Tuning an antibody Fv against a CGNR zinc finger protein

A tryptophan is the only aromatic residue in this binding site, a patch of helices and loops where acidic side chains mingle with aliphatic ones. The target is a zinc finger CGNR domain-containing protein from Actinomycetes, and the binder is an antibody Fv. Every structure and binding effect here is computed, and none is measured.

Target: MDTAEARAIDEALLIDLLNTTPVVDDQPIDLLAGVADGRDWLSARGGTGSVEELRVCRAVRDDLQRVVRGEASPSSLRTYLDGLSRVPVLTDDALDWNLQVAEDRRLAARIVLAWAEIRETIPGALRPCANDECRLFLLDRSRAGTARWCSMATCGNKMKARRHRARAAGD

Starting design: VH: QVQLQQSDAELVKPGASVKISCKASGYTIEDFSMHWAKQKPEQGLEWIGYIYLSLGLIKYNEKFKGKATLTADKSSSTAYMQLNSLTSEDSAVYFCKRGYLGHWGQGTTLTVSS VL: DIQMTQSPASLSVSVGETVTITCRASENAVLGIAWYQQKQGKSPQLLVYAASLLADGVPSRFSGSGSGTQYSLKINSLQSEDFGSYYCQHSSWDSSTFGGGTRLEIK

Predicted starting complex, target first:
Amino acid sequence: MDTAEARAIDEALLIDLLNTTPVVDDQPIDLLAGVADGRDWLSARGGTGSVEELRVCRAVRDDLQRVVRGEASPSSLRTYLDGLSRVPVLTDDALDWNLQVAEDRRLAARIVLAWAEIRETIPGALRPCANDECRLFLLDRSRAGTARWCSMATCGNKMKARRHRARAAGD
Amino acid sequence: QVQLQQSDAELVKPGASVKISCKASGYTIEDFSMHWAKQKPEQGLEWIGYIYLSLGLIKYNEKFKGKATLTADKSSSTAYMQLNSLTSEDSAVYFCKRGYLGHWGQGTTLTVSS
Amino acid sequence: DIQMTQSPASLSVSVGETVTITCRASENAVLGIAWYQQKQGKSPQLLVYAASLLADGVPSRFSGSGSGTQYSLKINSLQSEDFGSYYCQHSSWDSSTFGGGTRLEIK
Repeated sequence: MDTAEARAIDEALLIDLLNTTPVVDDQPIDLLAGVADGRDWLSARGGTGSVEELRVCRAVRDDLQRVVRGEASPSSLRTYLDGLSRVPVLTDDALDWNLQVAEDRRLAARIVLAWAEIRETIPGALRPCANDECRLFLLDRSRAGTARWCSMATCGNKMKARRHRARAAGD
Repeated sequence: QVQLQQSDAELVKPGASVKISCKASGYTIEDFSMHWAKQKPEQGLEWIGYIYLSLGLIKYNEKFKGKATLTADKSSSTAYMQLNSLTSEDSAVYFCKRGYLGHWGQGTTLTVSS
Repeated sequence: DIQMTQSPASLSVSVGETVTITCRASENAVLGIAWYQQKQGKSPQLLVYAASLLADGVPSRFSGSGSGTQYSLKINSLQSEDFGSYYCQHSSWDSSTFGGGTRLEIK
């Protein structure tokens, strides 16, 4: 797996984790609330699927959601990098750098590192959906940098329809 | 060991309805999503939707809204898919599947013929 | 929904050859990408998930790769038991789409 593929995977992990608390039919849902399915959710993304990994990933999700919303300092994420190191591994083909961390904390560490890279390289690109009833996030890599909604399918069309109904009702 | 046992093949007339079952064993059915997929002979697979009891979620592929209805019964550990207003386009093998990394049922062949 | 375009639709190859099957997603799909093998008359079996992770019990001659919108399943040193159909799938929490499939036949 090359470096660009690894970065794309970690960015996708970050967005997927941030978006595990959707609002469905006006009810907040936590896709990680069920222990059995939450562990399956992590295993499907290359995690250990342990109960401890689920606990750590819920915690880092909640902290990252607050940080991205501007409700908490980035320093609140430091604990997820505890005990982390990169170890050089020389192979016949290259010098590789292995992330060394407890296996149950590896996903959380990768996700925080991905967030840090996005913050440094494309500041402001990761942000909450502009629909205040939506709990989802978007990563806007577009040149214009003006996307407001997590997706047109989820919130863009919903907000357009809501405004249309309000005008029809005389608002 | 997780097993998903589906109901037997069905031969039905156009306009009828059918209810295909998927009996789960080896785990608690409400703890995972149960997915359904359609496969026509010598063709690809289409995702129909899932039911996830413990989260109170039912999601459908838009193509199958109004065609398929997903339910599940915790006490019998059985998921169901009802297909309505059958036409020949509904003739296919239908599979249930547990979750993301999960096990597949053996498939249920539905034949809609006049 | 993300659309998946799988190619080729069929492929005739000999035992021992290396095979590559591709899927193109209509948008970035990496974590939701899985690959399945289906023998005639059987249920699909998971080979690869999260684009590149091998499912338990799958021989190491199978590998998945890709990112963004381009994904591949590679089979090194094809064995006689590898003939059958292959499907890619993208899944998210609220939708899923399969590729059109690839029938792998003995030459």

Numbering runs sequentially along each chain. Each step is compared with the baseline, the best design up to that point.

Step 1. Q: Heavy-chain F32 lies against target A36, D37 and D40. Heavy-chain Y100 packs on target W41 and hydrogen-bonds to D40 through its backbone. Would you expect heavy-chain F32Y/Y100W to help the binder engage the target? A: Yes, it is predicted to help, and this becomes the baseline. Both rings keep their contacts, and W100 adds a hydrogen bond to target D37. Heavy-chain D31 and S33 also bond to D37, while heavy-chain Y52 stops doing so. Surrounding this aspartate with hydrogen bonds probably contributes.

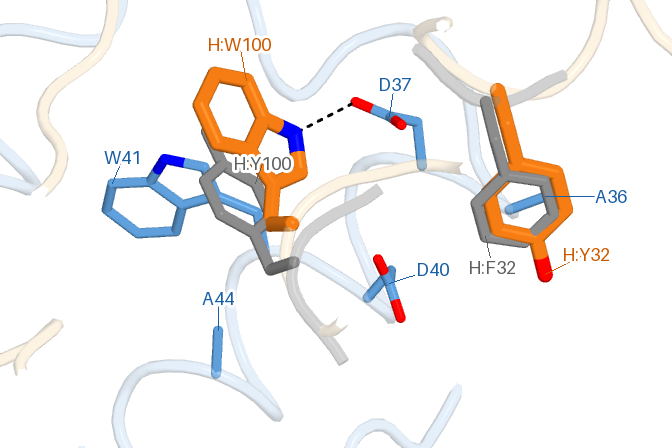
Heavy-chain F32Y/Y100W near target D37, D40 and W41, with old side chains gray, new ones orange and target residues blue. These views use one predicted model apiece and draw its polar contacts as dashes; the discussion ignores those that don't recur across predictions.

Step 2. Q: Heavy-chain L101 rests on target S43 and A44, and light-chain G32 grazes target A44 and R45. Suppose heavy-chain L101F and light-chain G32D were introduced. What would happen to binding? A: It would probably weaken sharply, so the baseline stays. No reliable bound arrangement emerges. Both mutations add bulk near target A44, so crowding is plausible, though neither can be blamed alone.

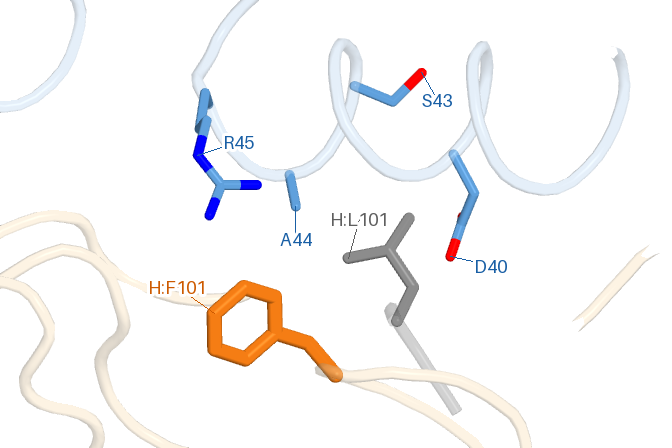
Heavy-chain L101F beside target S43, A44 and R45.

Step 3. Q: Heavy-chain Y32 covers target A36, D37 and D40, and light-chain L53 touches target G46. Suppose heavy-chain Y32F and light-chain L53N were present. Would this become a poorer binder? A: No, it is predicted to be about as good, and the baseline stands. F32 covers the same residues, while N53 only brushes G46. The tyrosine hydroxyl seems dispensable, hinting that W100 mattered more in step 1.

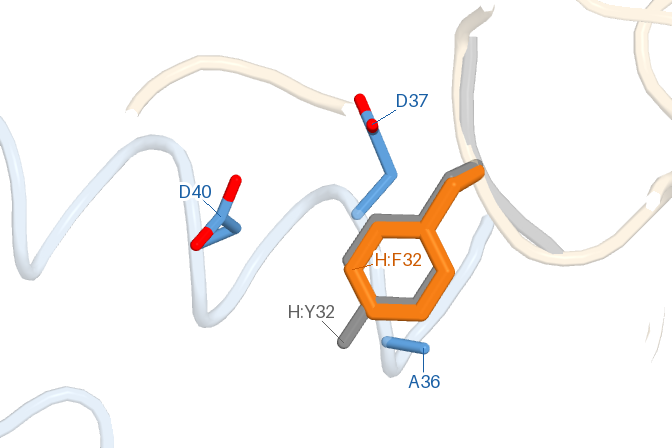
Heavy-chain Y32F against target A36, D37 and D40.

Step 4. Q: Heavy-chain Y32 sits on that same patch, and heavy-chain Y50 just reaches target L31. Imagine a version differing only by heavy-chain Y32R/Y50N. How would its affinity compare? A: Predicted affinity is far lower, so it is dropped. R32 forms a salt bridge with target D40 but leaves D37, and N50 has no lasting contact. Pairing charges apparently cannot make up for losing both rings.

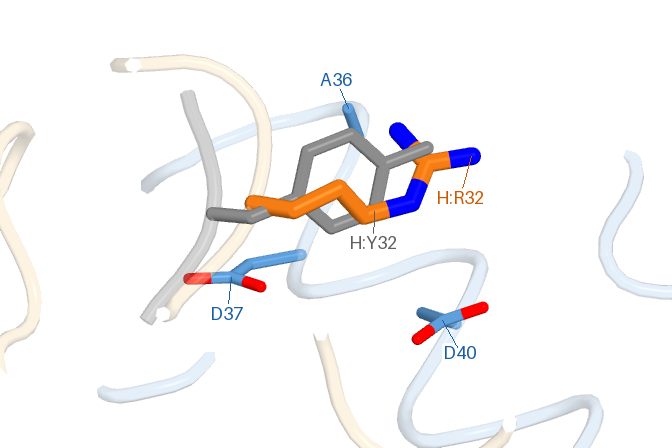
Heavy-chain Y32R near target A36, D37 and D40.

Step 5. Q: Heavy-chain Y52 leans on target D37, and light-chain L31 on target I9, L13 and R45. Would you expect heavy-chain Y52F with light-chain L31F to help? A: No, the pair should hinder engagement and is set aside. F52 still meets D37, but F31 moves to target A12 and D16. A rigid ring may fit the leucine's niche poorly, although the missing hydroxyl at heavy-chain 52 could also matter.

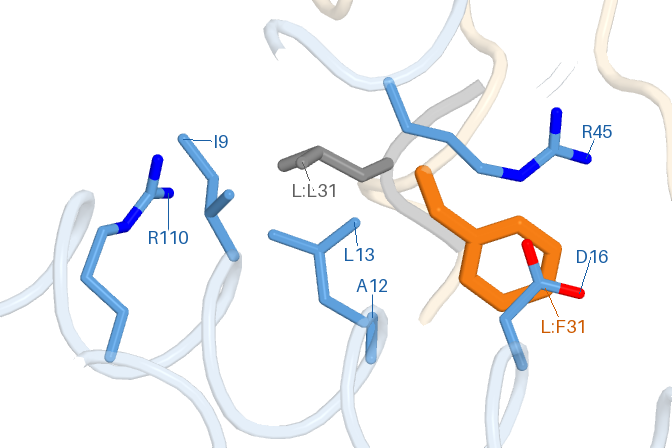
Light-chain L31F among target I9, A12, L13, D16 and R45.

Step 6. Q: Heavy-chain L101 packs on target S43 and A44, while light-chain W93 spans target P22, V24, L31 and L136. Suppose heavy-chain L101W and light-chain W93S were introduced. What would happen to binding? A: It would likely become much weaker, leaving the baseline in place. The model finds no dependable way to dock it. As in step 2, a ring at heavy-chain 101 may be too large, and serine also removes a broad hydrophobic surface.

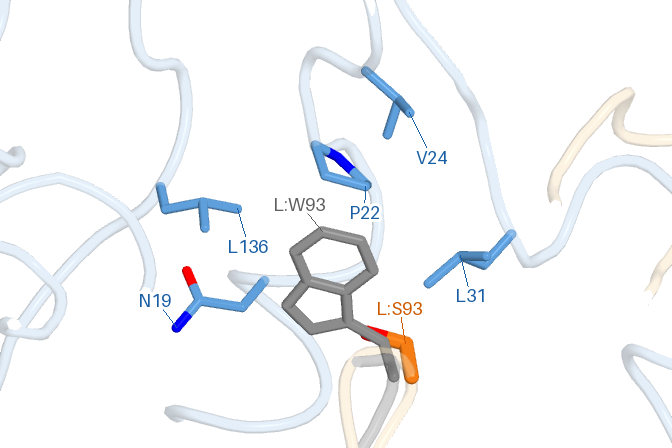
Light-chain W93S, laid onto the earlier design's pose, near target P22, V24, L31 and L136.

Step 7. Q: Light-chain W93 has those same contacts, and light-chain D94 hydrogen-bonds to target T154. Suppose light-chain W93F/D94L were present. Would this become a poorer binder? A: No, a better one by prediction, and it is the new baseline. F93 settles among target T20, L31, L32 and W41, while L94 makes no steady contact. The ring may suit this hydrophobic cluster, or shedding a negative charge may help against an acidic target.

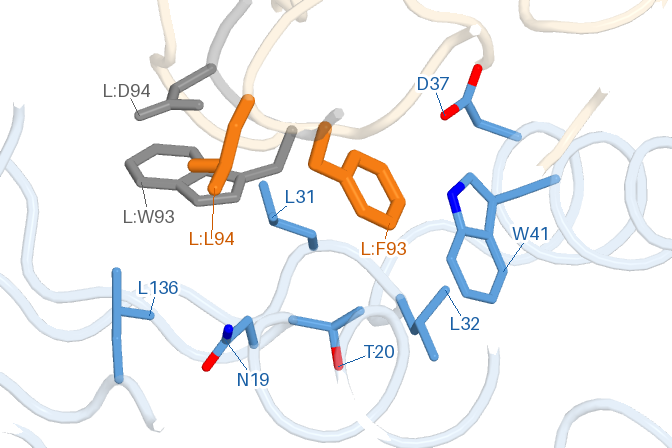
Light-chain W93F/D94L with target T20, L31, L32 and W41.

Step 8. Q: Heavy-chain Y52 packs on target D37, and light-chain L31 now touches target A12, L13, D16 and R45. Imagine a version differing only by heavy-chain Y52R and light-chain L31Y. How would its affinity compare? A: Computed affinity is lower, so the baseline holds. R52 gains a salt bridge to D37 and a hydrogen bond to the backbone of target L31, and Y31 bonds to target R110. These contacts do not explain the decline, though burying polar groups can cost more than it returns.

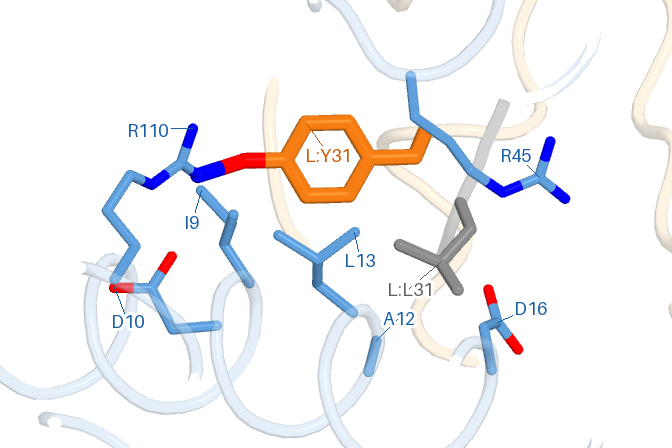
Light-chain L31Y near target I9, L13, R45 and R110.

Step 9. Q: Heavy-chain T28 has no stable hold on the target, and light-chain F93 sits by target T20, L31, L32 and W41. Would you expect heavy-chain T28D with light-chain F93W to help? A: No, modelled engagement seems unaffected, and neither mutation is kept. D28 also stays clear, and W93 retains the ring's contacts except L32. Either aromatic appears acceptable, suggesting that D94L contributed in step 7.

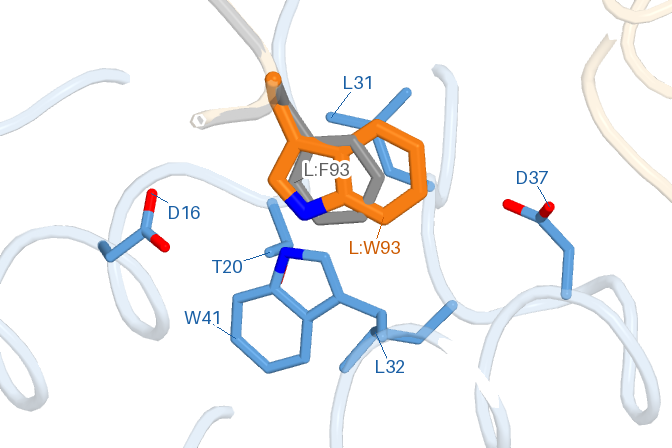
Light-chain F93W beside target T20, L31, L32 and W41.

Step 10. Q: Light-chain S92 skims target D16 and R45, next to light-chain F93 in its hydrophobic cluster. Suppose light-chain S92T/F93W were introduced. What would happen to binding? A: It would probably weaken, so the baseline remains. W93 now lies on target N19, P22, L31 and L136, away from W41, and a backbone hydrogen bond between light-chain A50 and target A44 disappears. Since tryptophan was tolerated in step 9, the branched threonine may be disturbing the loop.

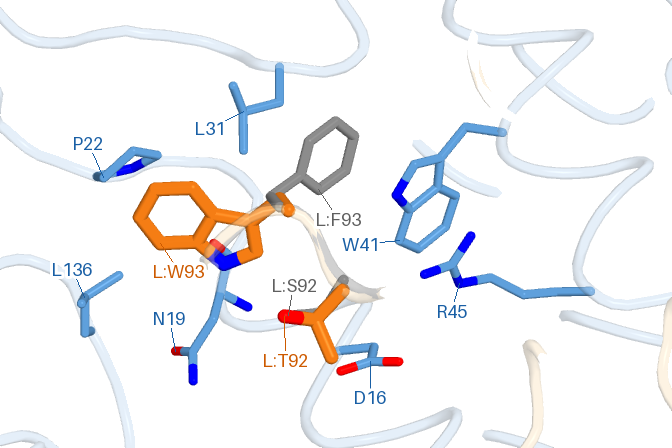
Light-chain S92T/F93W near target D16, N19, P22, L31 and R45.

Step 11. Q: Light-chain V30 scarcely reaches target A12, and light-chain G32 brushes target A44 and R45. Suppose light-chain V30G/G32A were present. Would this become a poorer binder? A: No, it is predicted to bind better and becomes the baseline. A32 packs on R45, and light-chain N28 gains packing and a hydrogen bond at target A8, although heavy-chain backbone bonds to target D40 are lost. Glycine may let the loop settle closer while alanine fills a small gap, but their shares cannot be separated.

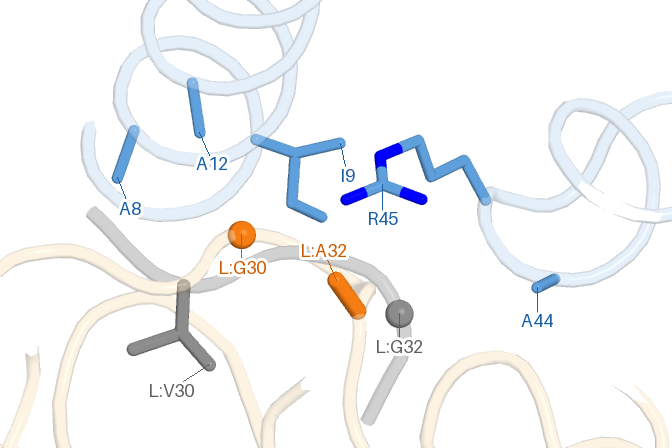
Light-chain V30G/G32A facing target A8, I9, A12 and R45.

Step 12. Q: Heavy-chain Y32 rests on target A36 and D37, and heavy-chain Y52 also on D37. Imagine a version differing only by heavy-chain Y32N/Y52R. How would its affinity compare? A: Expected affinity is lower, and the baseline is retained. N32 hydrogen-bonds to target D37 and D40, and R52 again forms a salt bridge with D37. Echoing steps 4 and 8, aromatic cover seems worth more here than added polar pairings.

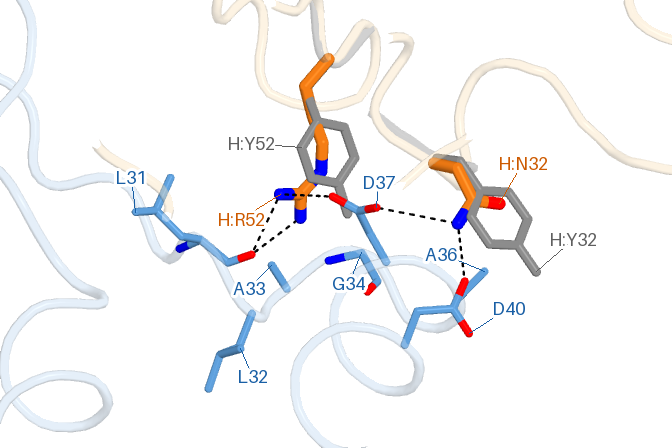
Heavy-chain Y32N/Y52R around target L31, A36, D37 and D40.

Step 13. Q: Heavy-chain S33 hydrogen-bonds to target D37 through both backbone and side chain, and light-chain A32 packs on target R45. Would you expect heavy-chain S33K with light-chain A32M to help? A: No, it should hinder engagement, and it is discarded. K33 makes a salt bridge with D37 and M32 still touches R45, but the binder shifts and heavy-chain W100 loses its hydrogen bond to D37. The longer side chains probably push the interface out of register.

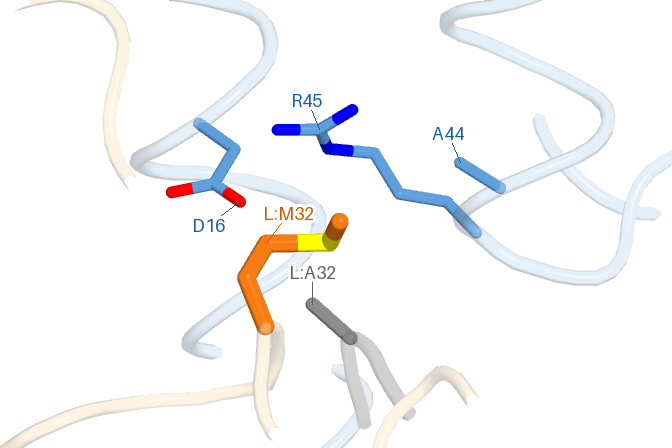
Light-chain A32M near target D16, A44 and R45.

Step 14. Q: Heavy-chain D31 bonds backbone to backbone with target D37, and the backbone of light-chain S91 bonds to target R45. Suppose heavy-chain D31E and light-chain S91T were introduced. What would happen to binding? A: Probably little change at all, so the baseline stays. Both bonds persist, presumably because they do not rely on the side chains.

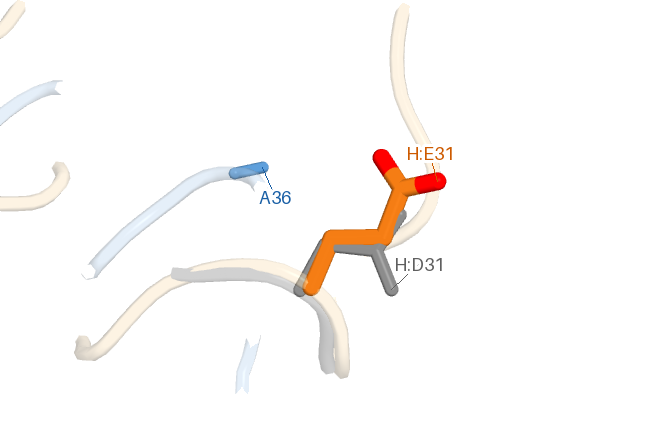
Heavy-chain D31E beside target A36.

The best design comes from step 11 and carries heavy-chain F32Y/Y100W with light-chain V30G/G32A/W93F/D94L. It is predicted to bind far better than the start, with a confidently modelled interface.

Final design: VH: QVQLQQSDAELVKPGASVKISCKASGYTIEDYSMHWAKQKPEQGLEWIGYIYLSLGLIKYNEKFKGKATLTADKSSSTAYMQLNSLTSEDSAVYFCKRGWLGHWGQGTTLTVSS VL: DIQMTQSPASLSVSVGETVTITCRASENAGLAIAWYQQKQGKSPQLLVYAASLLADGVPSRFSGSGSGTQYSLKINSLQSEDFGSYYCQHSSFLSSTFGGGTRLEIK

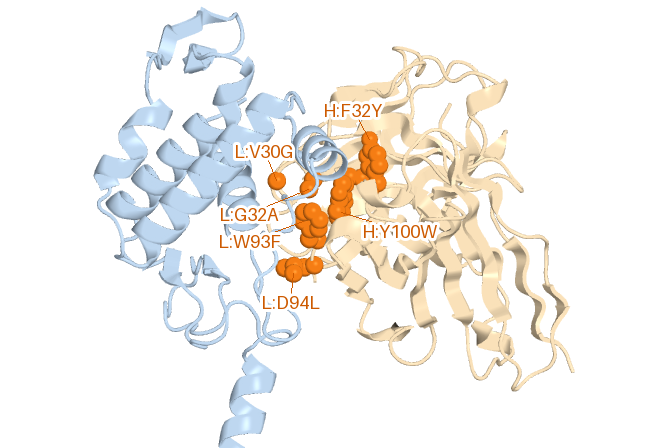
The final complex, with the target pale blue, the binder pale orange and side chains that differ from the start as orange spheres.

The predictions favor surrounding target D37 with neutral hydrogen-bond donors and rings: serine at heavy-chain 33, tryptophan at 100, tyrosine at 52, and tyrosine or phenylalanine at 32. They favor an aromatic at light-chain 93 against target L31 and W41, with leucine beside it at 94. Along target A8, I9, A44 and R45, they prefer modest side chains: glycine, leucine and alanine at light-chain 30 to 32, serine at light-chain 92, and leucine at heavy-chain 101.

Because mutations came in pairs, the cautions are inferences. The predictions argue against rings at heavy-chain 101 or light-chain 31, and against anything larger than alanine at light-chain 32. They also discourage arginine or lysine facing target D37 and D40: every such variant formed a salt bridge, yet each was predicted to bind worse.